How does an antibody grip a surface where acidic and basic side chains lie among nonpolar patches and exposed backbone? Burying a polar group costs it its water, so the binder must offer a partner in return while matching the surface's shape. The target here is a bacterial DUF1353 domain-containing protein, and the binder is an antibody Fv. Every structure and binding outcome below is computed, and none is measured.

Target sequence: MEIRRPILKPYDKDKFELVGEYRHKEIIVPTGYKTNGANVPRIFWSIFPPNSPEYLSATLVHDWLCEQREFQKADEILREMMSELGCSKLKVWIFYTACRIYHKFRYGA

Starting design: VH: QVQLVQSGAEVKKPGSSVKVSCKASGYTFTASFIHWVRQAPGQGLEWIGYIYTKDGSTEYNQKFKDKATITADESTNTAYMELSSLRSEDTAVYYCARYGSRGTYWGQGTLVTVSS VL: DIQMTQSPSTLSASVGDRVTITCSASSSVEWVHWYQQKPGKAPKLLIYTTDRLQSGVPARFSGSGSGTEFTLTISSLQPDDFATYYCHQSFLKPNTFGQGTKVEVK

Computed backbone of the complex, before any changes:
């Protein structure tokens, strides 16, 4: 299974706009969606930037699903996509766990 | 359970304007791309533009940039499209639509008839 | 703007026929979506991203293609399938639709 890279343009510092629809499985992120990875806890941004090319496809889909309030699905897809992109198991575990804990505390989800 | 309900049919004179509403039922309106599409009698579909309800940003088909103005009101979960300087060729059914990963939802359409 | 050209514009067919509708884009697009529309009704999504069936759509519908050429196929036409079909690209702005293909009773 090949995970394609999204086509993003910067529109402000650390803010990006999707310029073509992005698909992962049944999930479609619409053209024009604006993201900065804000749904990944900020404490990890200095070590693992949410917009890193290594896992950008995963954080894009995650941000979109979080905006749709599908937090558990978002976190599970993040883990799945980062693993398929070849991210280290430690990195995947940190992102998934941080997001799961944050979403359960903040939203009960 | 997302449903888009549009305002009723309008009959307008040339030179006037019309504002069509599209009310969403559901609590996800704030992060929605609401598109507007028209269909002239016996013709195909034509994309007008969209609004992203989170920040109010819009994009327009260049053909409609001076004709249509798309807005949204988050407090009422309603998107609007205003058509100005109406002409007979603006007679069409106007649809709002929400595209997304949870399915595609279309309003029932609003017939705007422009005649003297 | 990316122009989407459908072929044929009108197609006469009988129940049980295999129906193929093509959509040509003036420039390469990542994928297309296919809609069905019956008179007086809003369009209904059938196929998204070229080849993925929307939930609730019968398996007799399928899509294929890449680049500039895309097809919608109905493997065995049913009475409910007489309608107008549109391809749609949302890859580049403005979004554009094909002009439509009317599938009617032979």
């Amino acid at each position: 299974m090949e995970i394609r890279r999204p086509i993003l343009k910067p529109y402000d510092k650390d803010k990006f706009e999707l310029v073509g629809e992005y698909r992962h499985k049944e999930i479609i992120v619409p053209t024009g969606y604006k993201t900065n990875g804000a749904n990944v806890p900020r404490i990890f941004w200095s070590i693992f930037p949410p917009n890193s090319p290594e896992y950008l496809s995963a954080t894009l889909v995650h941000d979109w699903l979080c905006e749709q309030r599908e937090f558990q699905k978002a976190d599970e897809i993040l883990r799945e996509m980062m693993s398929e992109l070849g991210c280290s198991k430690l990195k995947v575990w940190i992102f998934y766990t941080a997001c799961r804990i944050y979403h359960k505390f903040r939203y009960g989800a | 359970q997302v449903q888009l309900v549009q305002s009723g049919a309008e009959v307008k004179k040339p030179g006037s304007s019309v504002k069509v509403s599209c009310k969403a039922s559901g609590y996800t309106f704030t992060a929605s791309f609401i598109h507007w599409v028209r269909q002239a009698p016996g013709q195909g579909l034509e994309w007008i533009g969209y609004i992203y309800t989170k920040d109010g940003s819009t994009e327009y088909n260049q053909k409609f940039k001076d004709k249509a103005t798309i807005t949204a009101d988050e407090s009422t979960n309603t998107a609007y499209m205003e058509l100005s300087s109406l002409r007979s060729e603006d007679t069409a059914v106007y649809y709002c639509a929400r595209y997304g990963s949870r399915g595609t939802y279309w309003g029932q359409g609003t017939l705007v008839t422009v005649s003297s | 703007d990316i122009q989407m050209t459908q072929s044929p514009s009108t197609l006469s067919a009988s129940v049980g026929d295999r129906v193929t509708i093509t959509c040509s884009a003036s420039s390469s697009v990542e994928w297309v979506h296919w809609y069905q529309q019956k008179p007086g009704k809003a369009p209904k999504l059938l196929i998204y991203t070229t080849d993925r069936l929307q939930s609730g759509v019968p398996a007799r519908f399928s899509g294929s293609g890449s680049g500039t050429e895309f097809t919608l196929t109905i493997s065995s036409l049913q009475p409910d399938d007489f309608a107008t079909y549109y391809c749609h690209q949302s890859f580049l702005k403005p979004n554009t639709f094909g002009q439509g293909t009317k599938v009617e009773v032979k």

Numbering runs sequentially along each chain. Residues marked heavy-chain or light-chain are the binder's; all others are the target's.

## Step 1: heavy-chain Asp55

If we introduce glycine in place of heavy-chain Asp55, a CDR-H2 residue that grazes Lys34, should we expect improvement?

No, expect no meaningful change. Glycine makes no lasting contact, and a few heavy-chain contacts elsewhere fade. The aspartate apparently contributes little.

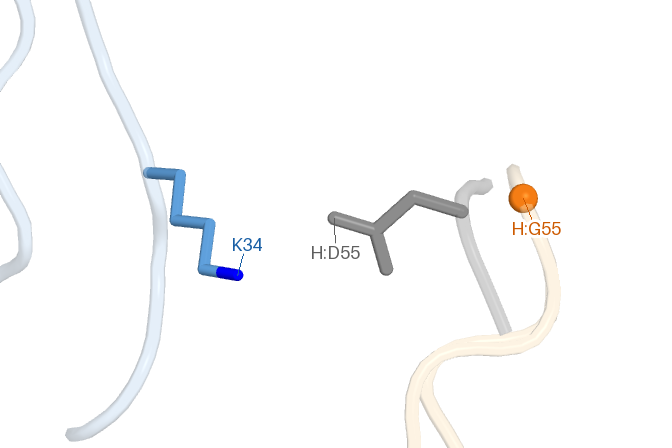
Glycine in place of heavy-chain Asp55 near Lys34, with the old side chain gray, the new residue orange and the target blue. These views use one predicted model apiece and draw its polar contacts as dashes; the description keeps to bonds found in a majority of the models.

## Step 2: heavy-chain Asp55

On a budget reserved for predicted gains, does serine in place of the same aspartate beside Lys34 qualify?

It doesn't; predicted binding is flat. Serine finds no steady partner either, again suggesting that this charge is dispensable.

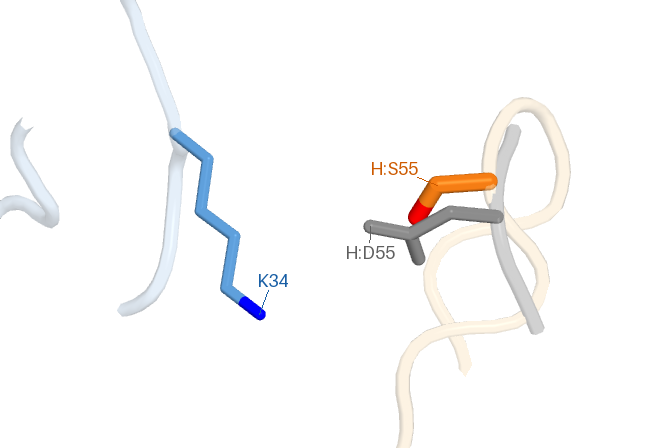
Serine in place of heavy-chain Asp55, with Lys34.

## Step 3: heavy-chain Phe33

Is binding predicted to be tighter or looser with glutamate in place of heavy-chain Phe33, whose CDR-H1 ring rests against Pro30, Gly32, Tyr33 and Trp64?

Far looser, and no reliable pose emerges. A carboxylate probably pays heavily to enter this largely nonpolar patch.

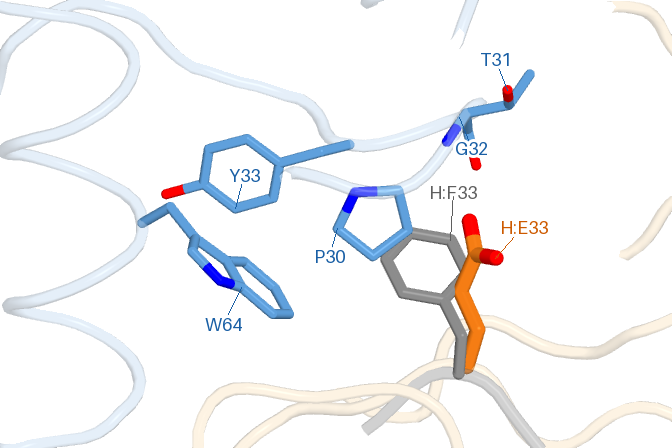
Glutamate in place of heavy-chain Phe33, laid onto the earlier pose beside Pro30, Gly32, Tyr33 and Trp64.

## Step 4: heavy-chain Ala31

Would proline in place of heavy-chain Ala31, which touches Glu67 and hydrogen-bonds to Gln68 through its backbone, bind better or worse than the running best?

About the same, by prediction. The backbone bond survives, and new packing of heavy-chain Thr30 against Gln68 and Arg69 may offset the lost Glu67 contact.

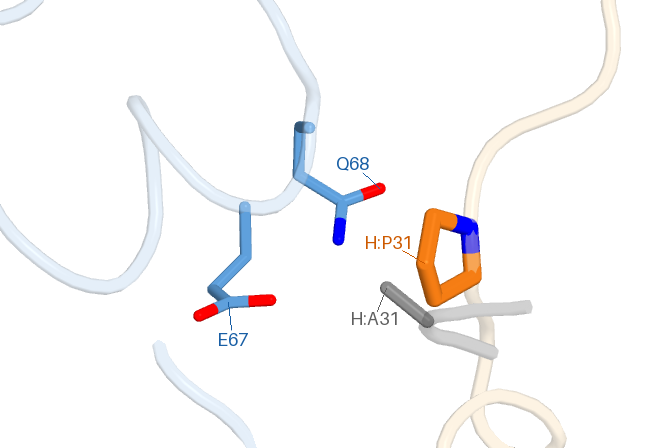
Proline in place of heavy-chain Ala31, with Glu67 and Gln68.

## Step 5: light-chain Trp31 and Phe91

Would ordering glycine in place of light-chain Trp31, plus aspartate in place of light-chain Phe91, give a better binder? The CDR-L1 tryptophan covers Arg4, Glu21, Tyr22 and Arg23 and hydrogen-bonds to Glu21; the CDR-L3 phenylalanine lies against Gly20.

No, a far worse one is predicted, with no trustworthy pose. Losing both rings probably strips away much packing, though neither mutation can be blamed alone.

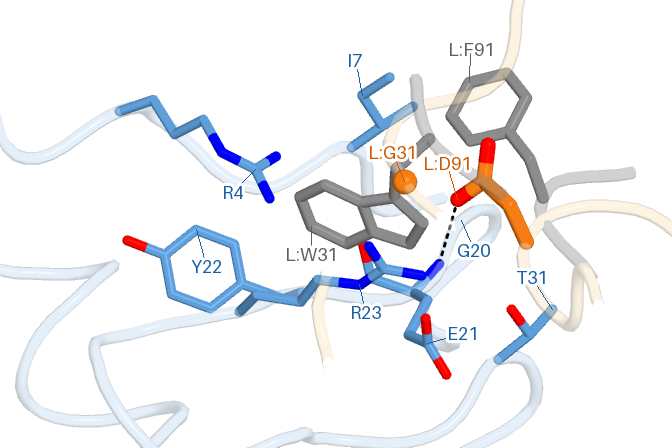
Glycine in place of light-chain Trp31 and aspartate in place of light-chain Phe91, with Arg4, Gly20, Glu21, Tyr22 and Arg23.

## Step 6: heavy-chain Arg98 and light-chain Thr49

Should we expect improvement from lysine in place of heavy-chain Arg98 together with asparagine in place of light-chain Thr49? The arginine hydrogen-bonds to Gln68; the threonine hydrogen-bonds to Arg23 and nestles against it and Ile28.

No, expect a decline. The pose becomes uncertain, so contacts cannot show which mutation is responsible. Similar chemistry may not preserve the reach or shape needed.

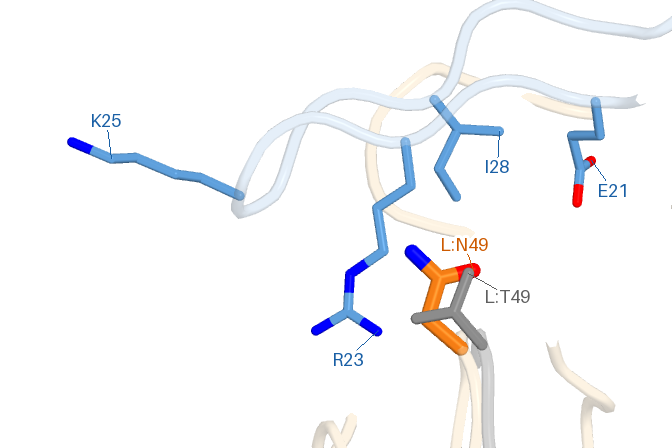
Asparagine in place of light-chain Thr49, with Arg23 and Ile28.

## Step 7: light-chain Tyr48

Does isoleucine in place of light-chain Tyr48, a framework residue brushing Glu26 and Ile28, qualify as a predicted gain?

It doesn't; computed binding is level. Isoleucine settles against Ile28, but contacts with Ile27, Arg4 and Arg23 slip elsewhere, perhaps cancelling the benefit.

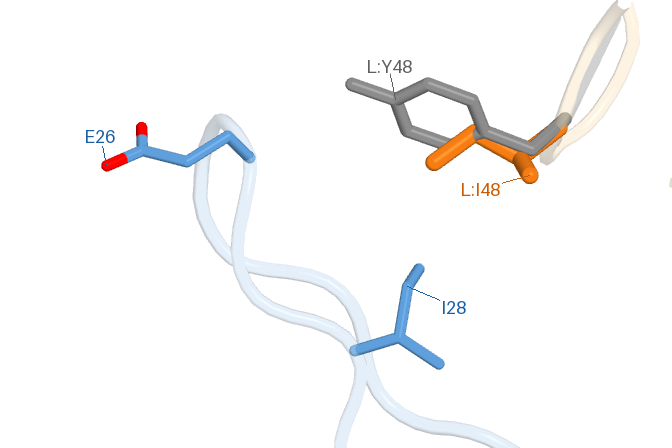
Isoleucine in place of light-chain Tyr48, with Glu26 and Ile28.

## Step 8: heavy-chain Ser101 and light-chain Ser90

Tighter or looser with threonine in place of heavy-chain Ser101 and alanine in place of light-chain Ser90? The former serine, in CDR-H3, touches Ile27; the latter hydrogen-bonds to Glu21 and, through its backbone, to Thr31.

Tighter, by prediction, and the pair becomes the running best. Threonine keeps Ile27 and adds hydrogen bonds to Trp64 and the Ile28 backbone, perhaps because branching steadies its hydroxyl. Alanine retains only the Thr31 bond, while heavy-chain Tyr99 engages Glu21 and Pro30. The credit cannot be divided.

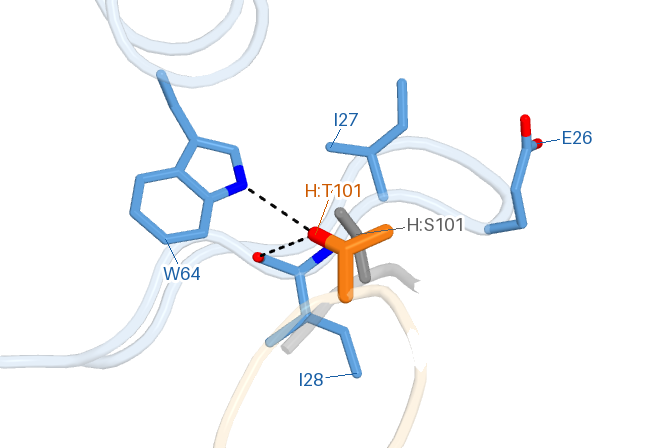
Threonine in place of heavy-chain Ser101, with Ile27, Ile28 and Trp64.

## Step 9: heavy-chain Phe29

Would proline in place of heavy-chain Phe29, which has no stable target contact, bind better or worse than the running best?

Worse, in the prediction. Proline just reaches Arg69, while heavy-chain Ala31 loses Glu67 and heavy-chain Tyr99 loses Glu21. The phenylalanine may support CDR-H1 from within.

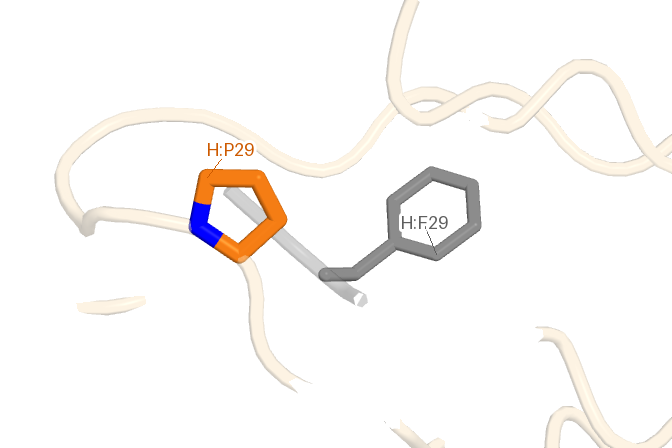
Proline in place of heavy-chain Phe29, with no target residue near enough to draw.

## Step 10: heavy-chain Ala31

Would ordering leucine in place of heavy-chain Ala31, beside Glu67 and Gln68, give a better binder?

No, a much worse one is expected. Leucine keeps the backbone bond and touches Glu67, Gln68 and Arg69, so the contacts leave the drop unexplained. Since compact proline is tolerated, bulk against these polar residues may be the problem.

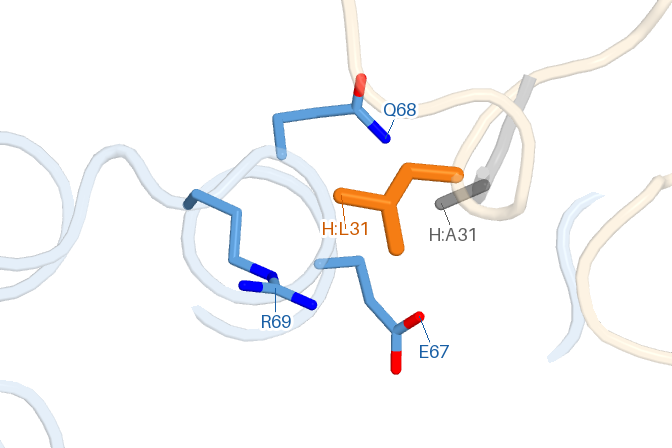
Leucine in place of heavy-chain Ala31, with Glu67, Gln68 and Arg69.

## Step 11: heavy-chain Thr101

If we introduce isoleucine in place of heavy-chain Thr101, which touches Ile27 and hydrogen-bonds to Ile28 and Trp64, should we expect improvement?

No, expect weaker binding. Isoleucine holds none of those contacts. It is branched like threonine but larger and without a hydroxyl, suggesting that this spot suits a small polar group.

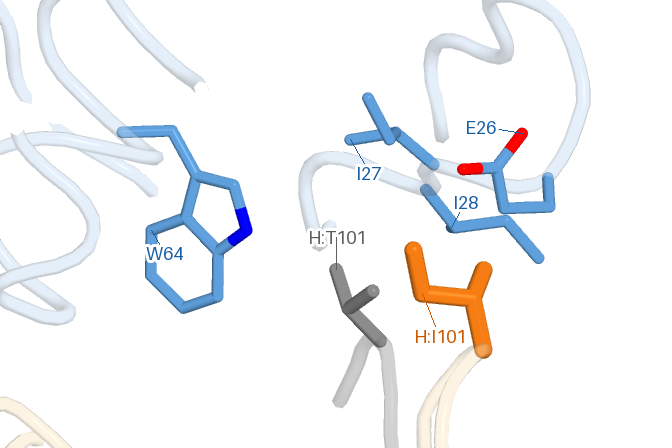
Isoleucine in place of heavy-chain Thr101, with Ile27, Ile28 and Trp64.

## Step 12: heavy-chain Phe33

Does tyrosine in place of heavy-chain Phe33, the ring against Pro30, Gly32, Tyr33 and Trp64, earn a share of the budget?

It doesn't; predicted binding falls sharply. The new ring hydrogen-bonds to the backbone of the target's Tyr33 but loses Gly32. Accommodating the hydroxyl may cost more than its bond repays.

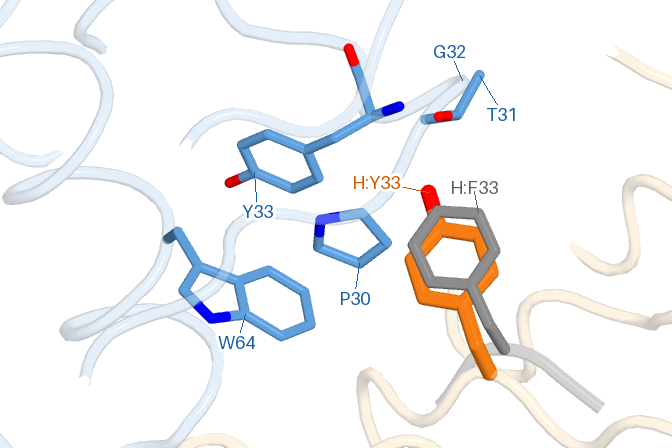
Tyrosine in place of heavy-chain Phe33, with Pro30, Gly32, Tyr33 and Trp64.

## Step 13: light-chain Lys93

Tighter or looser with arginine in place of light-chain Lys93, which forms a salt bridge with Glu17 and leans on Thr31?

Tighter, as modelled, so arginine joins the running best. It keeps both contacts, though it approaches the like-charged Lys9. The contacts show no clear cause, but its broad guanidinium may pair better with Glu17.

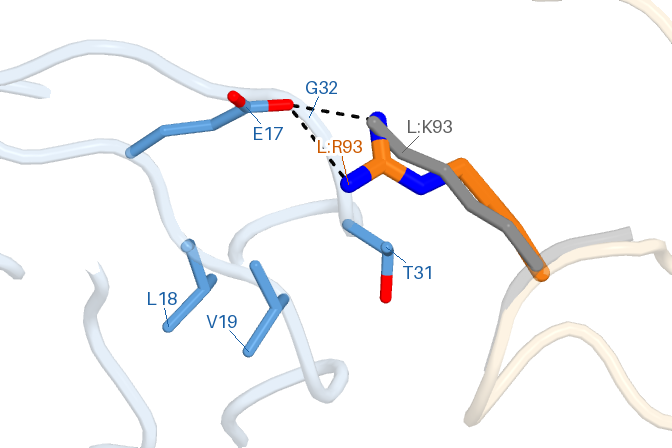
Arginine in place of light-chain Lys93, with Glu17 and Thr31.

## Step 14: light-chain Ala90

Would lysine in place of light-chain Ala90, whose backbone hydrogen-bonds to Thr31, bind better or worse than the running best?

Better, by prediction, and it is carried forward. Lysine keeps that bond, lies along Glu21 and forms a salt bridge with it. Heavy-chain Tyr99 lets go of Glu21 and Pro30, while light-chain His33 hydrogen-bonds to Glu21. A positive partner likely suits this carboxylate best.

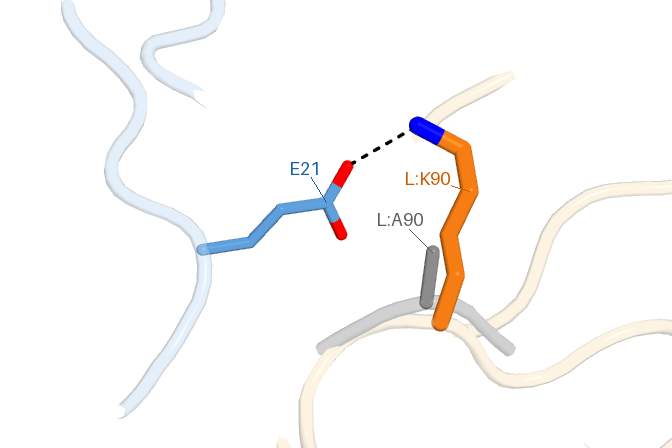
Lysine in place of light-chain Ala90, with Glu21.

## Step 15: light-chain Trp31 and Phe91

Would ordering serine in place of light-chain Trp31, plus tyrosine in place of light-chain Phe91, give a better binder? The tryptophan now spans Glu21, Tyr22 and Arg23; the phenylalanine touches Ile7, Gly20 and Glu21, with backbone bonds to Glu21 and Thr31.

No, a worse one is predicted. Serine keeps only a hydrogen bond to Glu21, and tyrosine only the Ile7 and Gly20 packing. Either loss could be responsible.

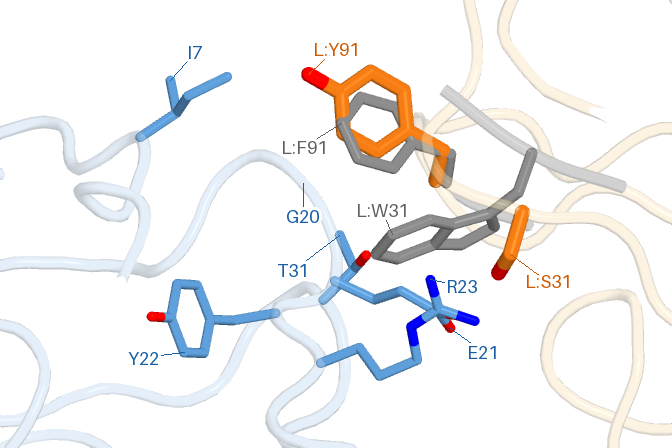
Serine in place of light-chain Trp31 and tyrosine in place of light-chain Phe91, with Ile7, Gly20, Glu21, Tyr22 and Arg23.

## Step 16: light-chain Phe91

Should we expect improvement from tryptophan alone in place of light-chain Phe91, with its contacts to Ile7, Gly20, Glu21 and Thr31?

No, expect a steep decline. Ile7 and Gly20 stay in contact, but the backbone bonds vanish and light-chain Leu92 leaves Val19. The larger ring probably displaces CDR-L3.

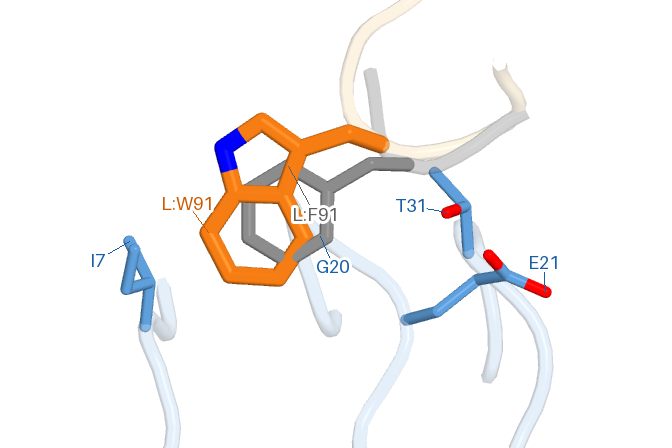
Tryptophan in place of light-chain Phe91, with Ile7, Gly20, Glu21 and Thr31.

## Step 17: heavy-chain Phe33

Does lysine in place of heavy-chain Phe33, facing Pro30, Gly32, Tyr33 and Trp64, qualify as a predicted gain?

It doesn't; computed binding drops greatly, leaving no dependable pose. Together with glutamate and tyrosine, this suggests a patch that resists added polarity.

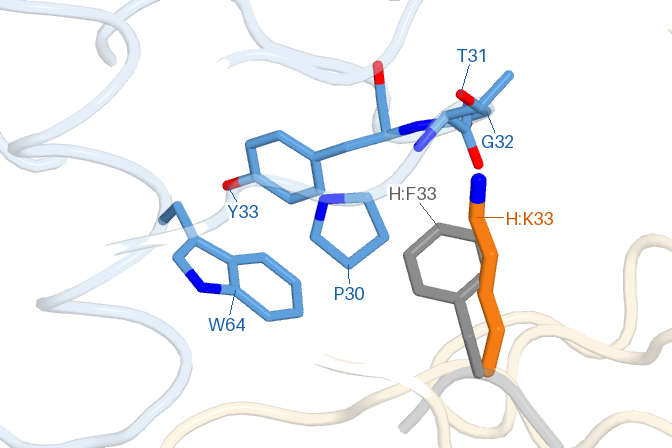
Lysine in place of heavy-chain Phe33, laid onto the earlier pose beside Pro30, Gly32, Tyr33 and Trp64.

## What does this target want?

The best design comes from step 14 and carries heavy-chain Thr101, light-chain Lys90 and light-chain Arg93. It is predicted to bind far better than the start, with a confidently modelled interface.

Final design: VH: QVQLVQSGAEVKKPGSSVKVSCKASGYTFTASFIHWVRQAPGQGLEWIGYIYTKDGSTEYNQKFKDKATITADESTNTAYMELSSLRSEDTAVYYCARYGTRGTYWGQGTLVTVSS VL: DIQMTQSPSTLSASVGDRVTITCSASSSVEWVHWYQQKPGKAPKLLIYTTDRLQSGVPARFSGSGSGTEFTLTISSLQPDDFATYYCHQKFLRPNTFGQGTKVEVK

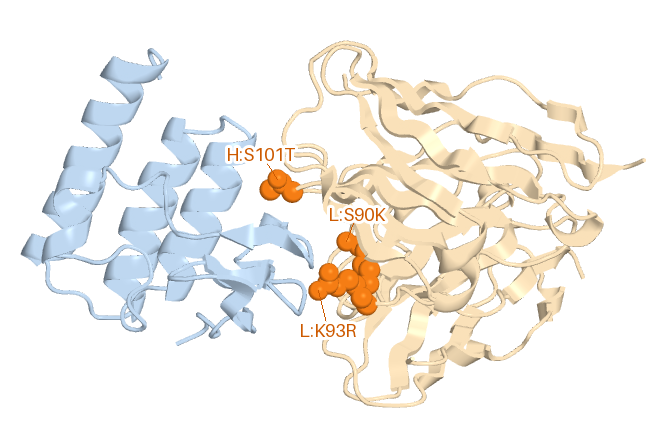
The whole final complex, with the target pale blue, the binder pale orange and side chains that differ from the start as orange spheres.

The predictions favor closely fitted rings: heavy-chain Phe33 on the patch around Pro30 and Trp64, light-chain Phe91 by Ile7 and Gly20, and probably light-chain Trp31 across Glu21 to Arg23, though it is never changed alone. They favor positive partners for the target's acids, with light-chain Lys90 at Glu21 and light-chain Arg93 at Glu17, and a small hydroxyl-bearing residue at heavy-chain 101.

Heavy-chain 55 and light-chain 48 tolerate the mutations tried. The predictions discourage added polarity at heavy-chain 33, bulk at heavy-chain 31 or light-chain 91, proline at heavy-chain 29, and changing heavy-chain Arg98 and light-chain Thr49 together.